User: The target is a DUF3127 domain-containing protein from Prevotellaceae.

Target sequence: MANTMTGRVLLIGNVEEIPSKSGGEPFKKRVVVLNCTHSNFGEVYENYPSFEFSGKHVDDPADFAVGEIVTISFALQGTKYQKSANDPVKYFNTISGYKIEKYQRGGQTQQQAPPPPQPQGVQSPAPQPGKDDDLPF

Starting minibinder: SEAEEDADAYKNFLQMLEQLIHQLVEGAGEDEAEVRRDYGKSLDGYWESKKREMKAFKKAEDAAEAAQ

The predicted pose of the binder on its target:
Amino acid sequence: MANTMTGRVLLIGNVEEIPSKSGGEPFKKRVVVLNCTHSNFGEVYENYPSFEFSGKHVDDPADFAVGEIVTISFALQGTKYQKSANDPVKYFNTISGYKIEKYQRGGQTQQQAPPPPQPQGVQSPAPQPGKDDDLPF
Amino acid sequence: SEAEEDADAYKNFLQMLEQLIHQLVEGAGEDEAEVRRDYGKSLDGYWESKKREMKAFKKAEDAAEAAQ
Repeated sequence: MANTMTGRVLLIGNVEEIPSKSGGEPFKKRVVVLNCTHSNFGEVYENYPSFEFSGKHVDDPADFAVGEIVTISFALQGTKYQKSANDPVKYFNTISGYKIEKYQRGGQTQQQAPPPPQPQGVQSPAPQPGKDDDLPF
Repeated sequence: SEAEEDADAYKNFLQMLEQLIHQLVEGAGEDEAEVRRDYGKSLDGYWESKKREMKAFKKAEDAAEAAQ
């Protein structure tokens, strides 16, 4: 089924345009980083996935702000790299976001306890542009 | 050597793109013709973006090895 991740927006990157060498349209991409840190039994487990939005989805994050709680739908993409036939094959991943929507408690809460105001271990150094430090990490 | 490495990497890039299109169509329910058209319009730029990622990945590996 669809892969999703819920967290607090930590970063919405600027759109990067990579021009076409053949006169086509530029490729556009941007990164969104979520803070998905959670606590379990007093231990803090930091988690900062980054998602690449591109193409027709590149503007999807524009309606959101740092500090909002969102759910991102994504596709996991693996890239194979080998410098030459005599070098080791290497792999790296890209997380391609294709949907971002405001977190709705009914959809998220079924999975886990509601987000209390946790980031006490991190004490909201989150200098929100608003009042958005409400993930319970 | 770089041209030869680019040809192999481009083939792998096209295979990765086919897999992404499949995931968007089958997993996200997007229209295949629209998805292919969208990525096709900016294919050159997308490939360049992937080459930049490969170079950044290599640079990060080199830095990590040097920091041992």

Every structure and binding outcome here comes from prediction, not measurement.

In the binder, Glu5 rests against target Lys83, Lys41 makes a salt bridge and backbone hydrogen bond with target Glu25, and Gly45 grazes target Ile18, Pro19, Ser20 and Phe27. After E5A+K41D+G45E, does binding go down?

Expert: Yes, predicted binding goes down, and the start remains the current lead. The variant has no reliable pose. Asp41 may repel target Glu25, and Glu45 may crowd a spot that suited glycine, but neither is tested alone.

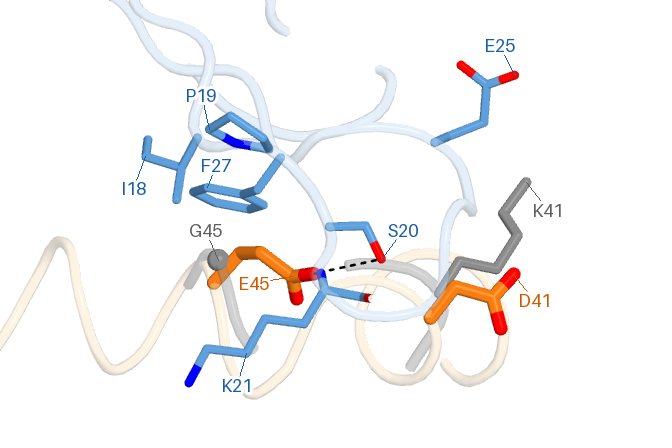
G45E and K41D, with old side chains gray, new ones orange, and target residues including Ile18, Glu25 and Phe27 blue. The close-ups each come from a single predicted structure, whose polar contacts are dashed; some don't hold up in repeat predictions, and the text doesn't count them.

User: Binder Leu20 lies against target Gln77. Might the L20N variant be expected to bind more poorly?

Expert: Yes, poorer binding is expected. Its placement is uncertain, but polar asparagine probably cannot replace leucine's nonpolar packing.

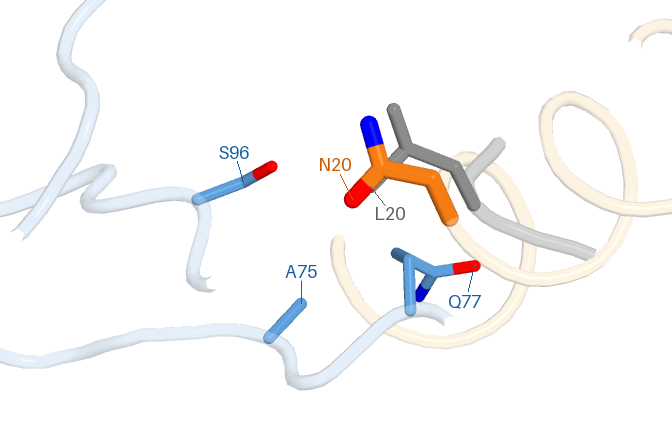
L20N near target Ala75, Gln77 and Ser96.

User: Binder Gln19 only brushes target Gln77. If we introduce Q19H, should we expect the binder to improve?

Expert: Yes, improvement is expected, and this becomes the current lead. His19 merely grazes target Leu76, so the contacts do not explain the gain.

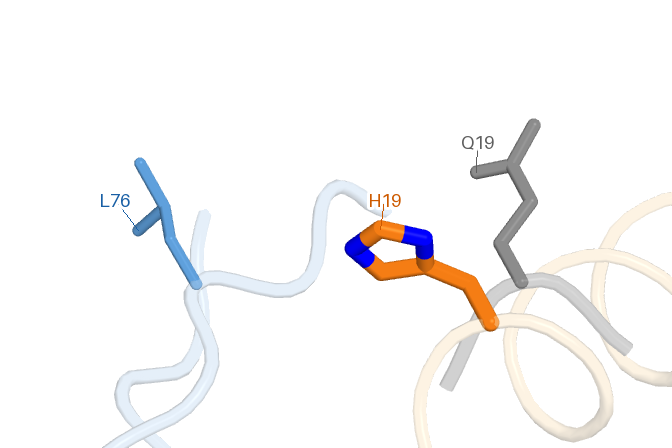
Q19H beside target Leu76.

User: Binder His19 grazes target Leu76, and Tyr46 sits against target Phe27. Binder Glu53 pairs with target Lys29 and touches Phe92, close to Glu52. Would H19M+Y46W+E53I likely compromise the binder's hold?

Expert: Yes, the predicted hold is far weaker, with no dependable pose. Losing the salt bridge or accommodating a bulky tryptophan could be responsible.

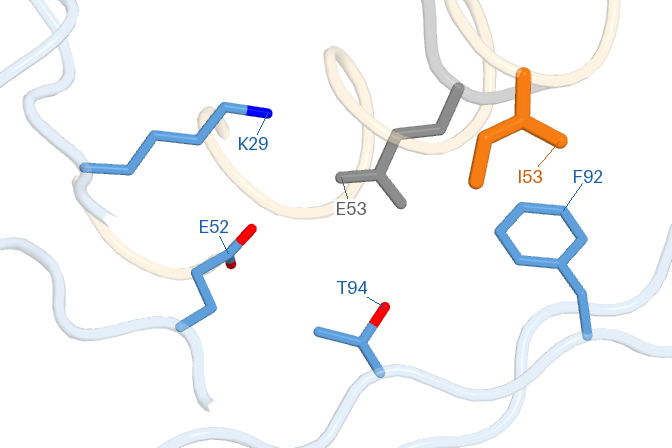
E53I, overlaid on the earlier design's pose, with target Lys29, Glu52, Phe92 and Thr94.

User: Binder Glu5 skims target Gln82 and Lys83, while Tyr46 meets target Phe27. Glu30, in the binder's loop, salt-bridges target Lys56 and hydrogen-bonds to His57. State how E5F+E30A+Y46K alters the interaction.

Expert: The predicted interaction is greatly diminished, and the binder cannot be placed reliably. Alanine cannot make the loop's polar bonds and lysine lacks an aromatic ring, so either may contribute.

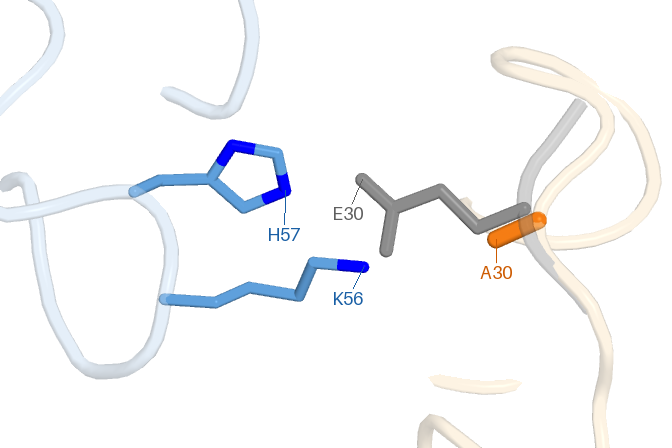
E30A, overlaid on the earlier design's pose, with target Lys56 and His57.

User: Binder Ala9 has no lasting contact, Asn12 leans on target Lys80, and Lys58 sits near the like-charged target Lys83. Would you expect A9I+N12A+K58I to destabilise the complex?

Expert: No, the complex is predicted to be stabilised, and all three mutations enter the current lead. Both isoleucines meet target Tyr81, Ile58 also reaches target Lys90, and Ala12 just brushes target Thr79. Nonpolar packing around the tyrosine ring and relief of charge repulsion may both help, though this trial cannot divide the credit.

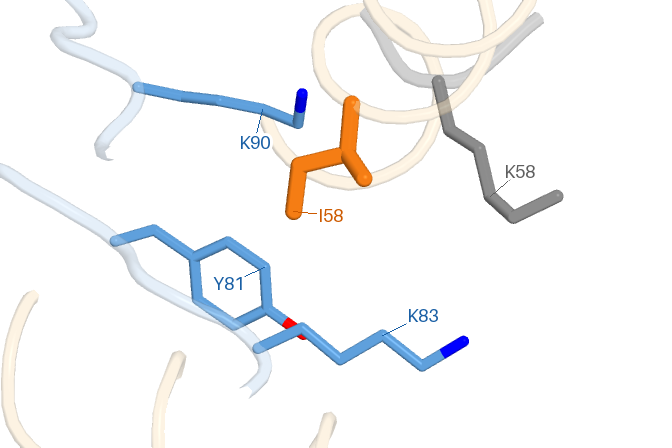
K58I among target Tyr81, Lys83 and Lys90.

User: Binder Glu65, near the end of the second helix, salt-bridges target Lys90. After E65D, does binding go down?

Expert: No, predicted binding stays about level. Asp65 keeps the bridge, suggesting that either acid serves. The current lead retains Glu65.

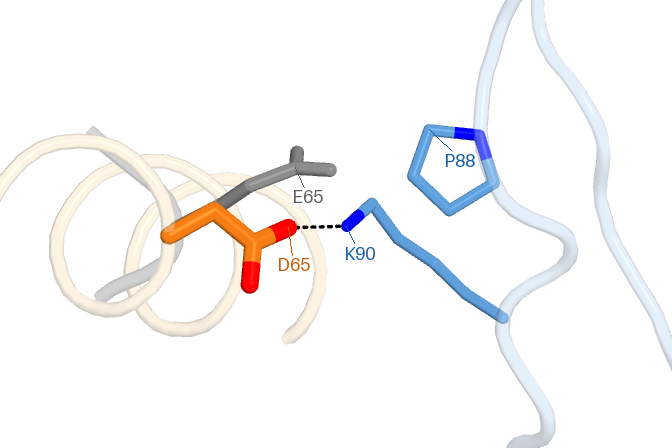
E65D near target Pro88 and Lys90.

User: Binder His19 now rests on target Gln77. Might the H19Q reversion be expected to bind more poorly?

Expert: No, it is predicted to bind far better and becomes the current lead. Gln19 keeps that contact, binder Leu20 settles against target Gln77, and binder Gln23 gains hydrogen bonds to target Gln77 and the Leu76 backbone. Glutamine may let the first helix seat better. Since histidine is favored before A9I+N12A+K58I, the preference appears to depend on the surrounding sequence.

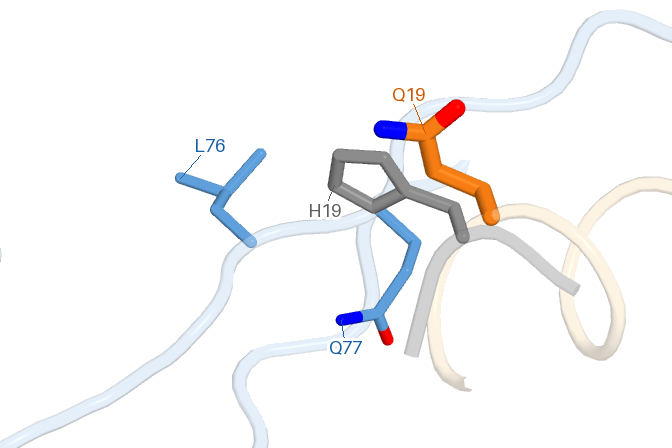
H19Q beside target Leu76 and Gln77.

User: Binder Asp8 touches target Tyr81, Tyr39 meets target Phe27 and hydrogen-bonds to target Ser54, and Glu48 salt-bridges target Lys21. If we introduce D8F+Y39Q+E48R, should we expect improvement?

Expert: No, expect a large decline. Phe8 still meets target Tyr81, but Gln39 has no steady partner. Arg48 reaches target Ile18 and the Pro19 backbone while placing positive charge beside Lys21. The charge reversal and lost tyrosine contacts are both plausible causes.

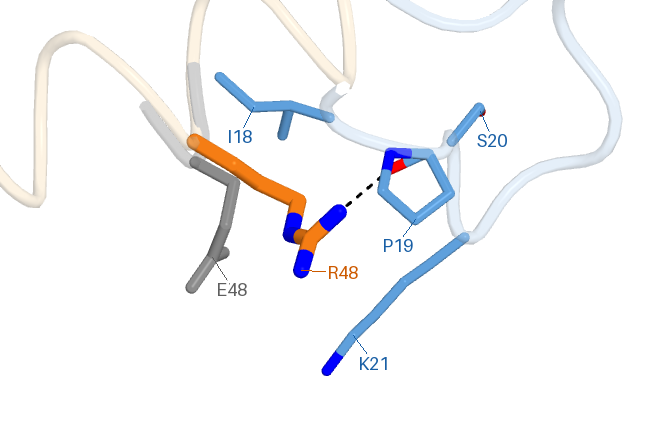
E48R with target Ile18, Pro19, Ser20 and Lys21.

User: Binder Arg52 forms a salt bridge with target Glu16. Would R52K likely compromise the hold?

Expert: Unlikely; the predicted hold is about the same. Lys52 makes no steady target contact, so this bridge seems dispensable. The current lead keeps Arg52.

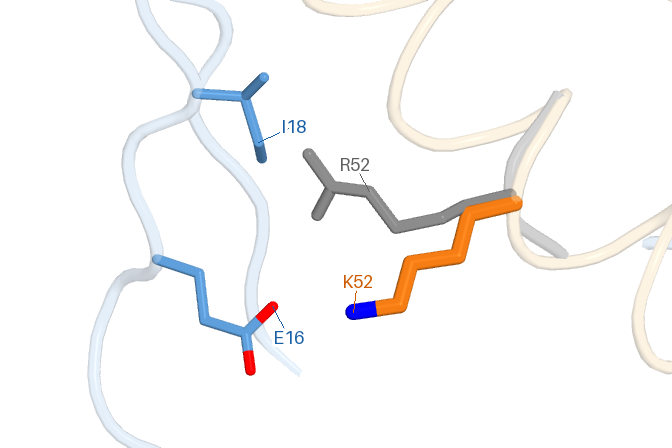
R52K near target Glu16 and Ile18.

User: Binder Gln19 contacts target Gln77, and Ala28 contacts target Tyr98. Binder Asp38 lies against target Gly55 and Lys56, hydrogen-bonding to the latter's backbone. State how Q19F+A28L+D38Q alters the interaction.

Expert: The predicted interaction is sharply diminished. Phe19 adds contact with target Ala75 and Leu28 with target Lys99, but Gln38 lacks the backbone bond. Binder Gln23 also loses its bond to target Leu76. The larger side chains may shift the first helix, though their effects are not separated.

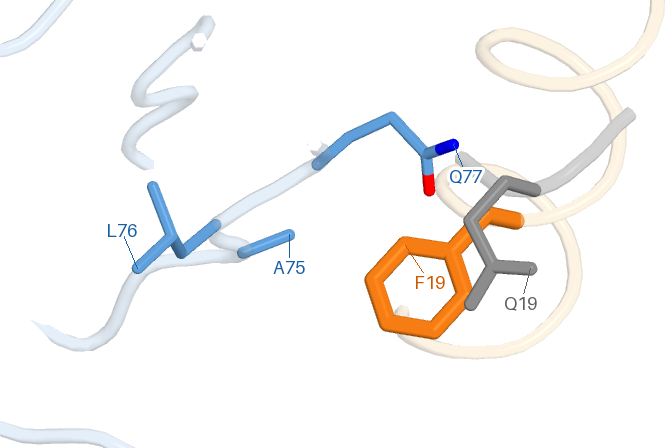
Q19F with target Ala75, Leu76 and Gln77.

User: Binder Ala28 rests on target Tyr98, and Ser42 on target Phe27. Binder Lys50 salt-bridges target Glu52, touches Phe92 and hydrogen-bonds to Thr94. Would you expect A28G+S42N+K50F to destabilise the complex?

Expert: Yes, the modelled complex is destabilised. Gly28 hardly reaches target Tyr98, Asn42 stays on target Phe27, and Phe50 keeps only target Phe92. Losing lysine's polar bonds may matter, as may glycine's tendency to loosen helices.

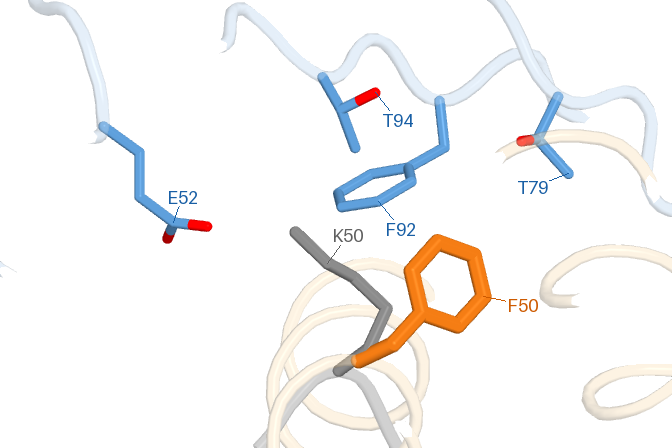
K50F among target Glu52, Thr79, Phe92 and Thr94.

User: Binder Glu53 pairs with target Lys29 but sits near target Glu52. After E53W, does binding go down?

Expert: Yes, predicted binding drops steeply. Trp53 lies against target Phe92, but the salt bridge is gone, and binder Lys50 loses contact with that ring. The bridge probably outweighs the nearby repulsion, and tryptophan's bulk may add to the cost.

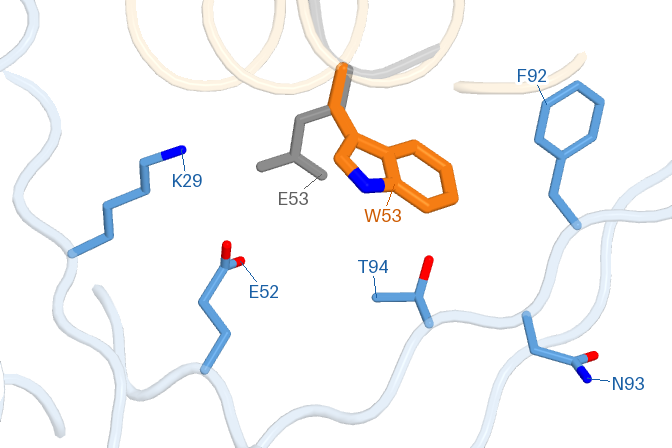
E53W with target Lys29, Glu52, Phe92 and Thr94.

User: Binder Glu30 bonds to target Lys56 and His57. Might the E30D variant be expected to bind more poorly?

Expert: Yes, much poorer binding is expected. Asp30 keeps both bonds, so its own contacts do not explain this. Elsewhere, binder Leu20 and Gln23 lose interactions at target Leu76 and Gln77. Perhaps the shorter side chain pulls the first helix out of position.

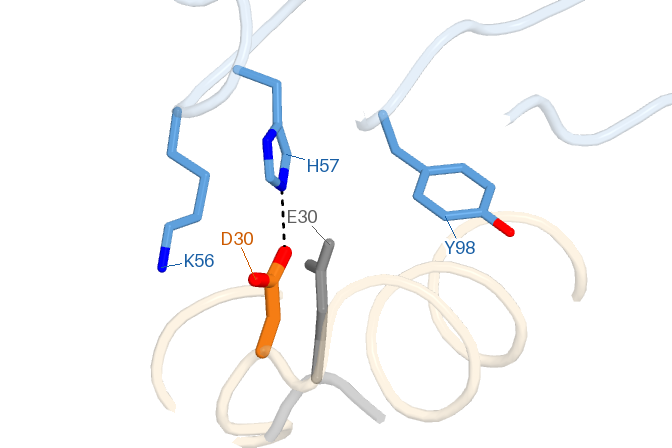
E30D near target Lys56, His57 and Tyr98.

User: Binder Ala12 lightly touches target Thr79 and Lys80. If we introduce A12Y, should we expect the binder to improve?

Expert: No, expect a decline. Tyr12 spreads over target Thr79, Lys80 and Tyr81, but binder Asp8, Met16 and Gln23 each lose an interaction. The ring probably makes room at its neighbours' expense.

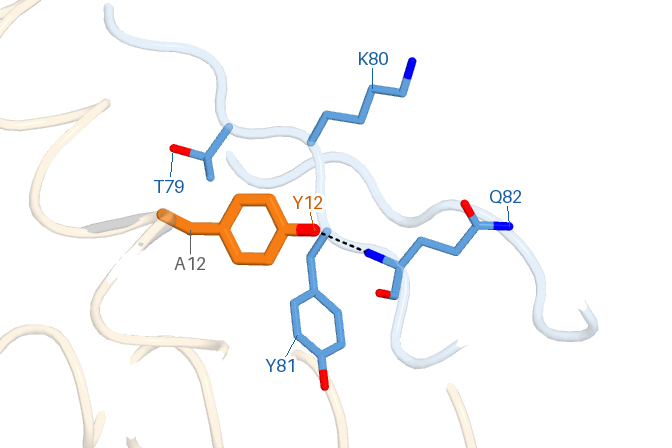
A12Y along target Thr79, Lys80, Tyr81 and Gln82.

User: At that same lightly touching position, would the A12N reversion likely compromise the hold?

Expert: Yes, the predicted hold is severely compromised. Asn12 meets target Thr79 and hydrogen-bonds to the Lys80 backbone, yet binder Gln23 loses its bonds to target Leu76 and Gln77. Together with A12Y, this suggests that a small residue lets the helix seat well, and that N12A matters in the current lead.

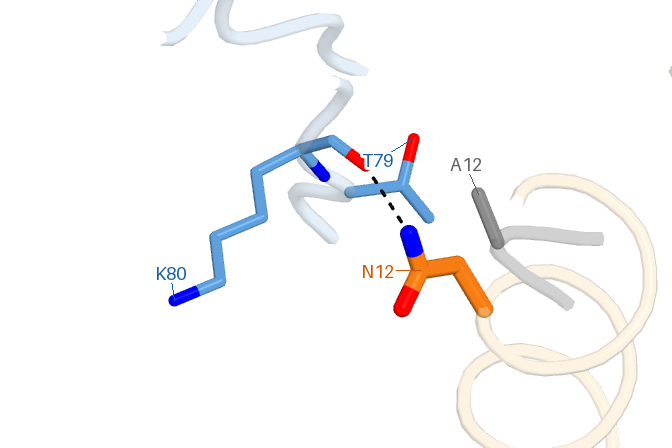
A12N beside target Thr79 and Lys80.

User: Binder Phe57 nestles against target Tyr91 and Phe92. State how F57Y alters the interaction.

Expert: The predicted interaction is diminished. Tyr57 stays on target Phe92 but trades packing against Tyr91 for a bond to its backbone, and binder Gln23 loses its bond to target Gln77. The new bond may not repay the cost of removing water from the hydroxyl.

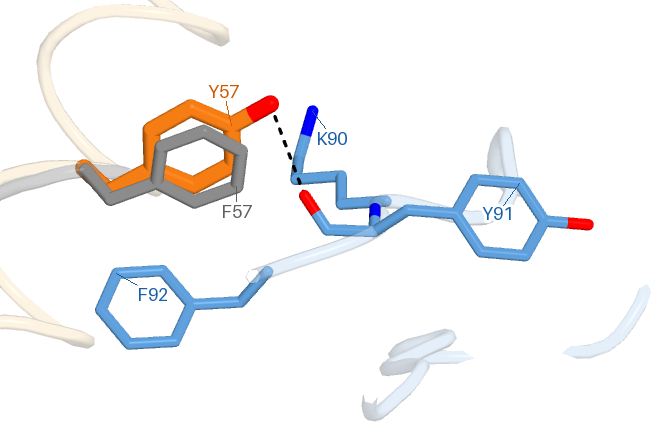
F57Y with target Lys90, Tyr91 and Phe92.

User: Binder Asp44 hydrogen-bonds to a target loop, through Ser20, Ser22 and the backbone of Lys21 and Ser22. Would you expect D44Y to destabilise the complex?

Expert: Yes, strong destabilisation is predicted. Tyr44 only rests on target Ser20, and binder Glu48 loses its bridge to target Lys21. A compact carboxylate probably gathers the loop's hydrogen-bond donors in a way tyrosine cannot.

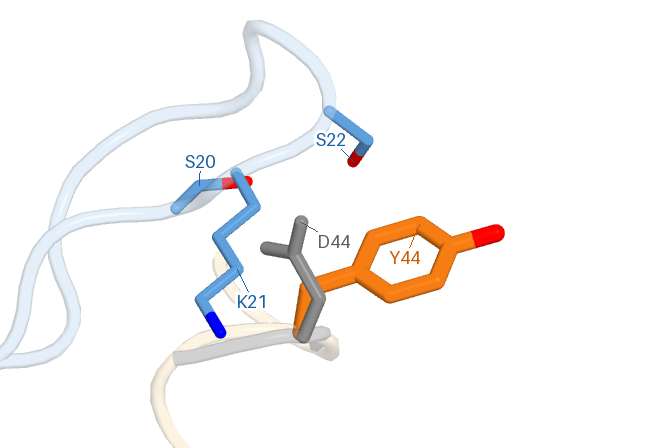
D44Y against target Ser20, Lys21 and Ser22.

User: Binder Gly27 grazes target Tyr98, Glu34 grazes target Lys56, and Tyr46 lies on target Phe27. After G27I+E34Y+Y46F, does binding go down?

Expert: No, predicted binding stays about level, and the current lead stands. Ile27 reaches target Ala2, Tyr34 leans on target Lys56, and Phe46 keeps target Phe27. The ring at binder position 46 may suffice without its hydroxyl, although the mutations could offset each other.

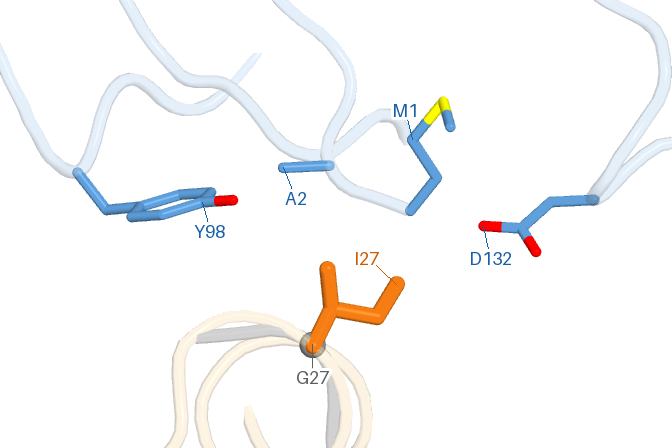
G27I with target Met1, Ala2, Tyr98 and Asp132.

User: Which design is best overall, and what does this target want from a binder?

Expert: The best is the design from trial 8, predicted to bind far better than the start. It carries A9I+N12A+K58I, with position 19 back at glutamine.

Final sequence: SEAEEDADIYKAFLQMLEQLIHQLVEGAGEDEAEVRRDYGKSLDGYWESKKREMKAFIKAEDAAEAAQ

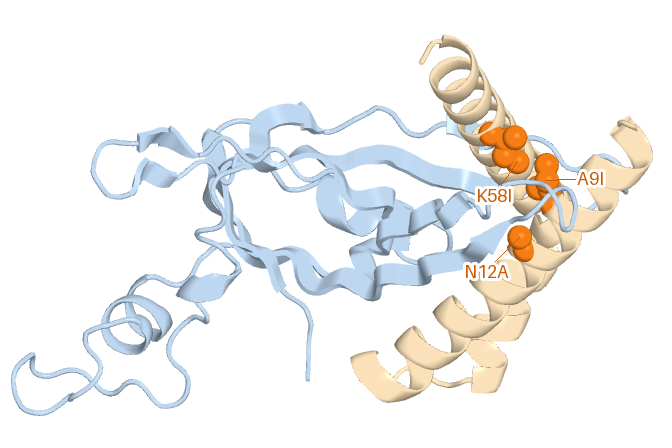
The final complex, with the target pale blue, the binder pale orange and side chains that differ from the start as orange spheres.

On the binder's first helix, the predictions favor a small Ala12, a nonpolar Leu20 and, in this sequence, Gln19. Many poorer variants lose hydrogen bonds from binder Gln23 to target Leu76 or Gln77, so these appear worth protecting.

They also favor acids at three binder positions: Glu30, with its full length, at target Lys56 and His57; Asp44 at the target's Ser20 to Ser22 loop; and Glu53 at target Lys29. Binder Phe57 is preferred to tyrosine against target Tyr91 and Phe92. Combined mutations give less certain support for binder Ile9 and Ile58 around target Tyr81, aromatic rings at binder positions 39 and 46 against target Phe27, and complementary charges at binder Glu48 and Lys50.

Binder positions 52 and 65 tolerate conservative swaps. The changes to avoid are enlarging Ala12, shortening Glu30, and replacing Asp44 or Glu53 with bulky rings. In these models, a contact gained at one position often comes with losses elsewhere.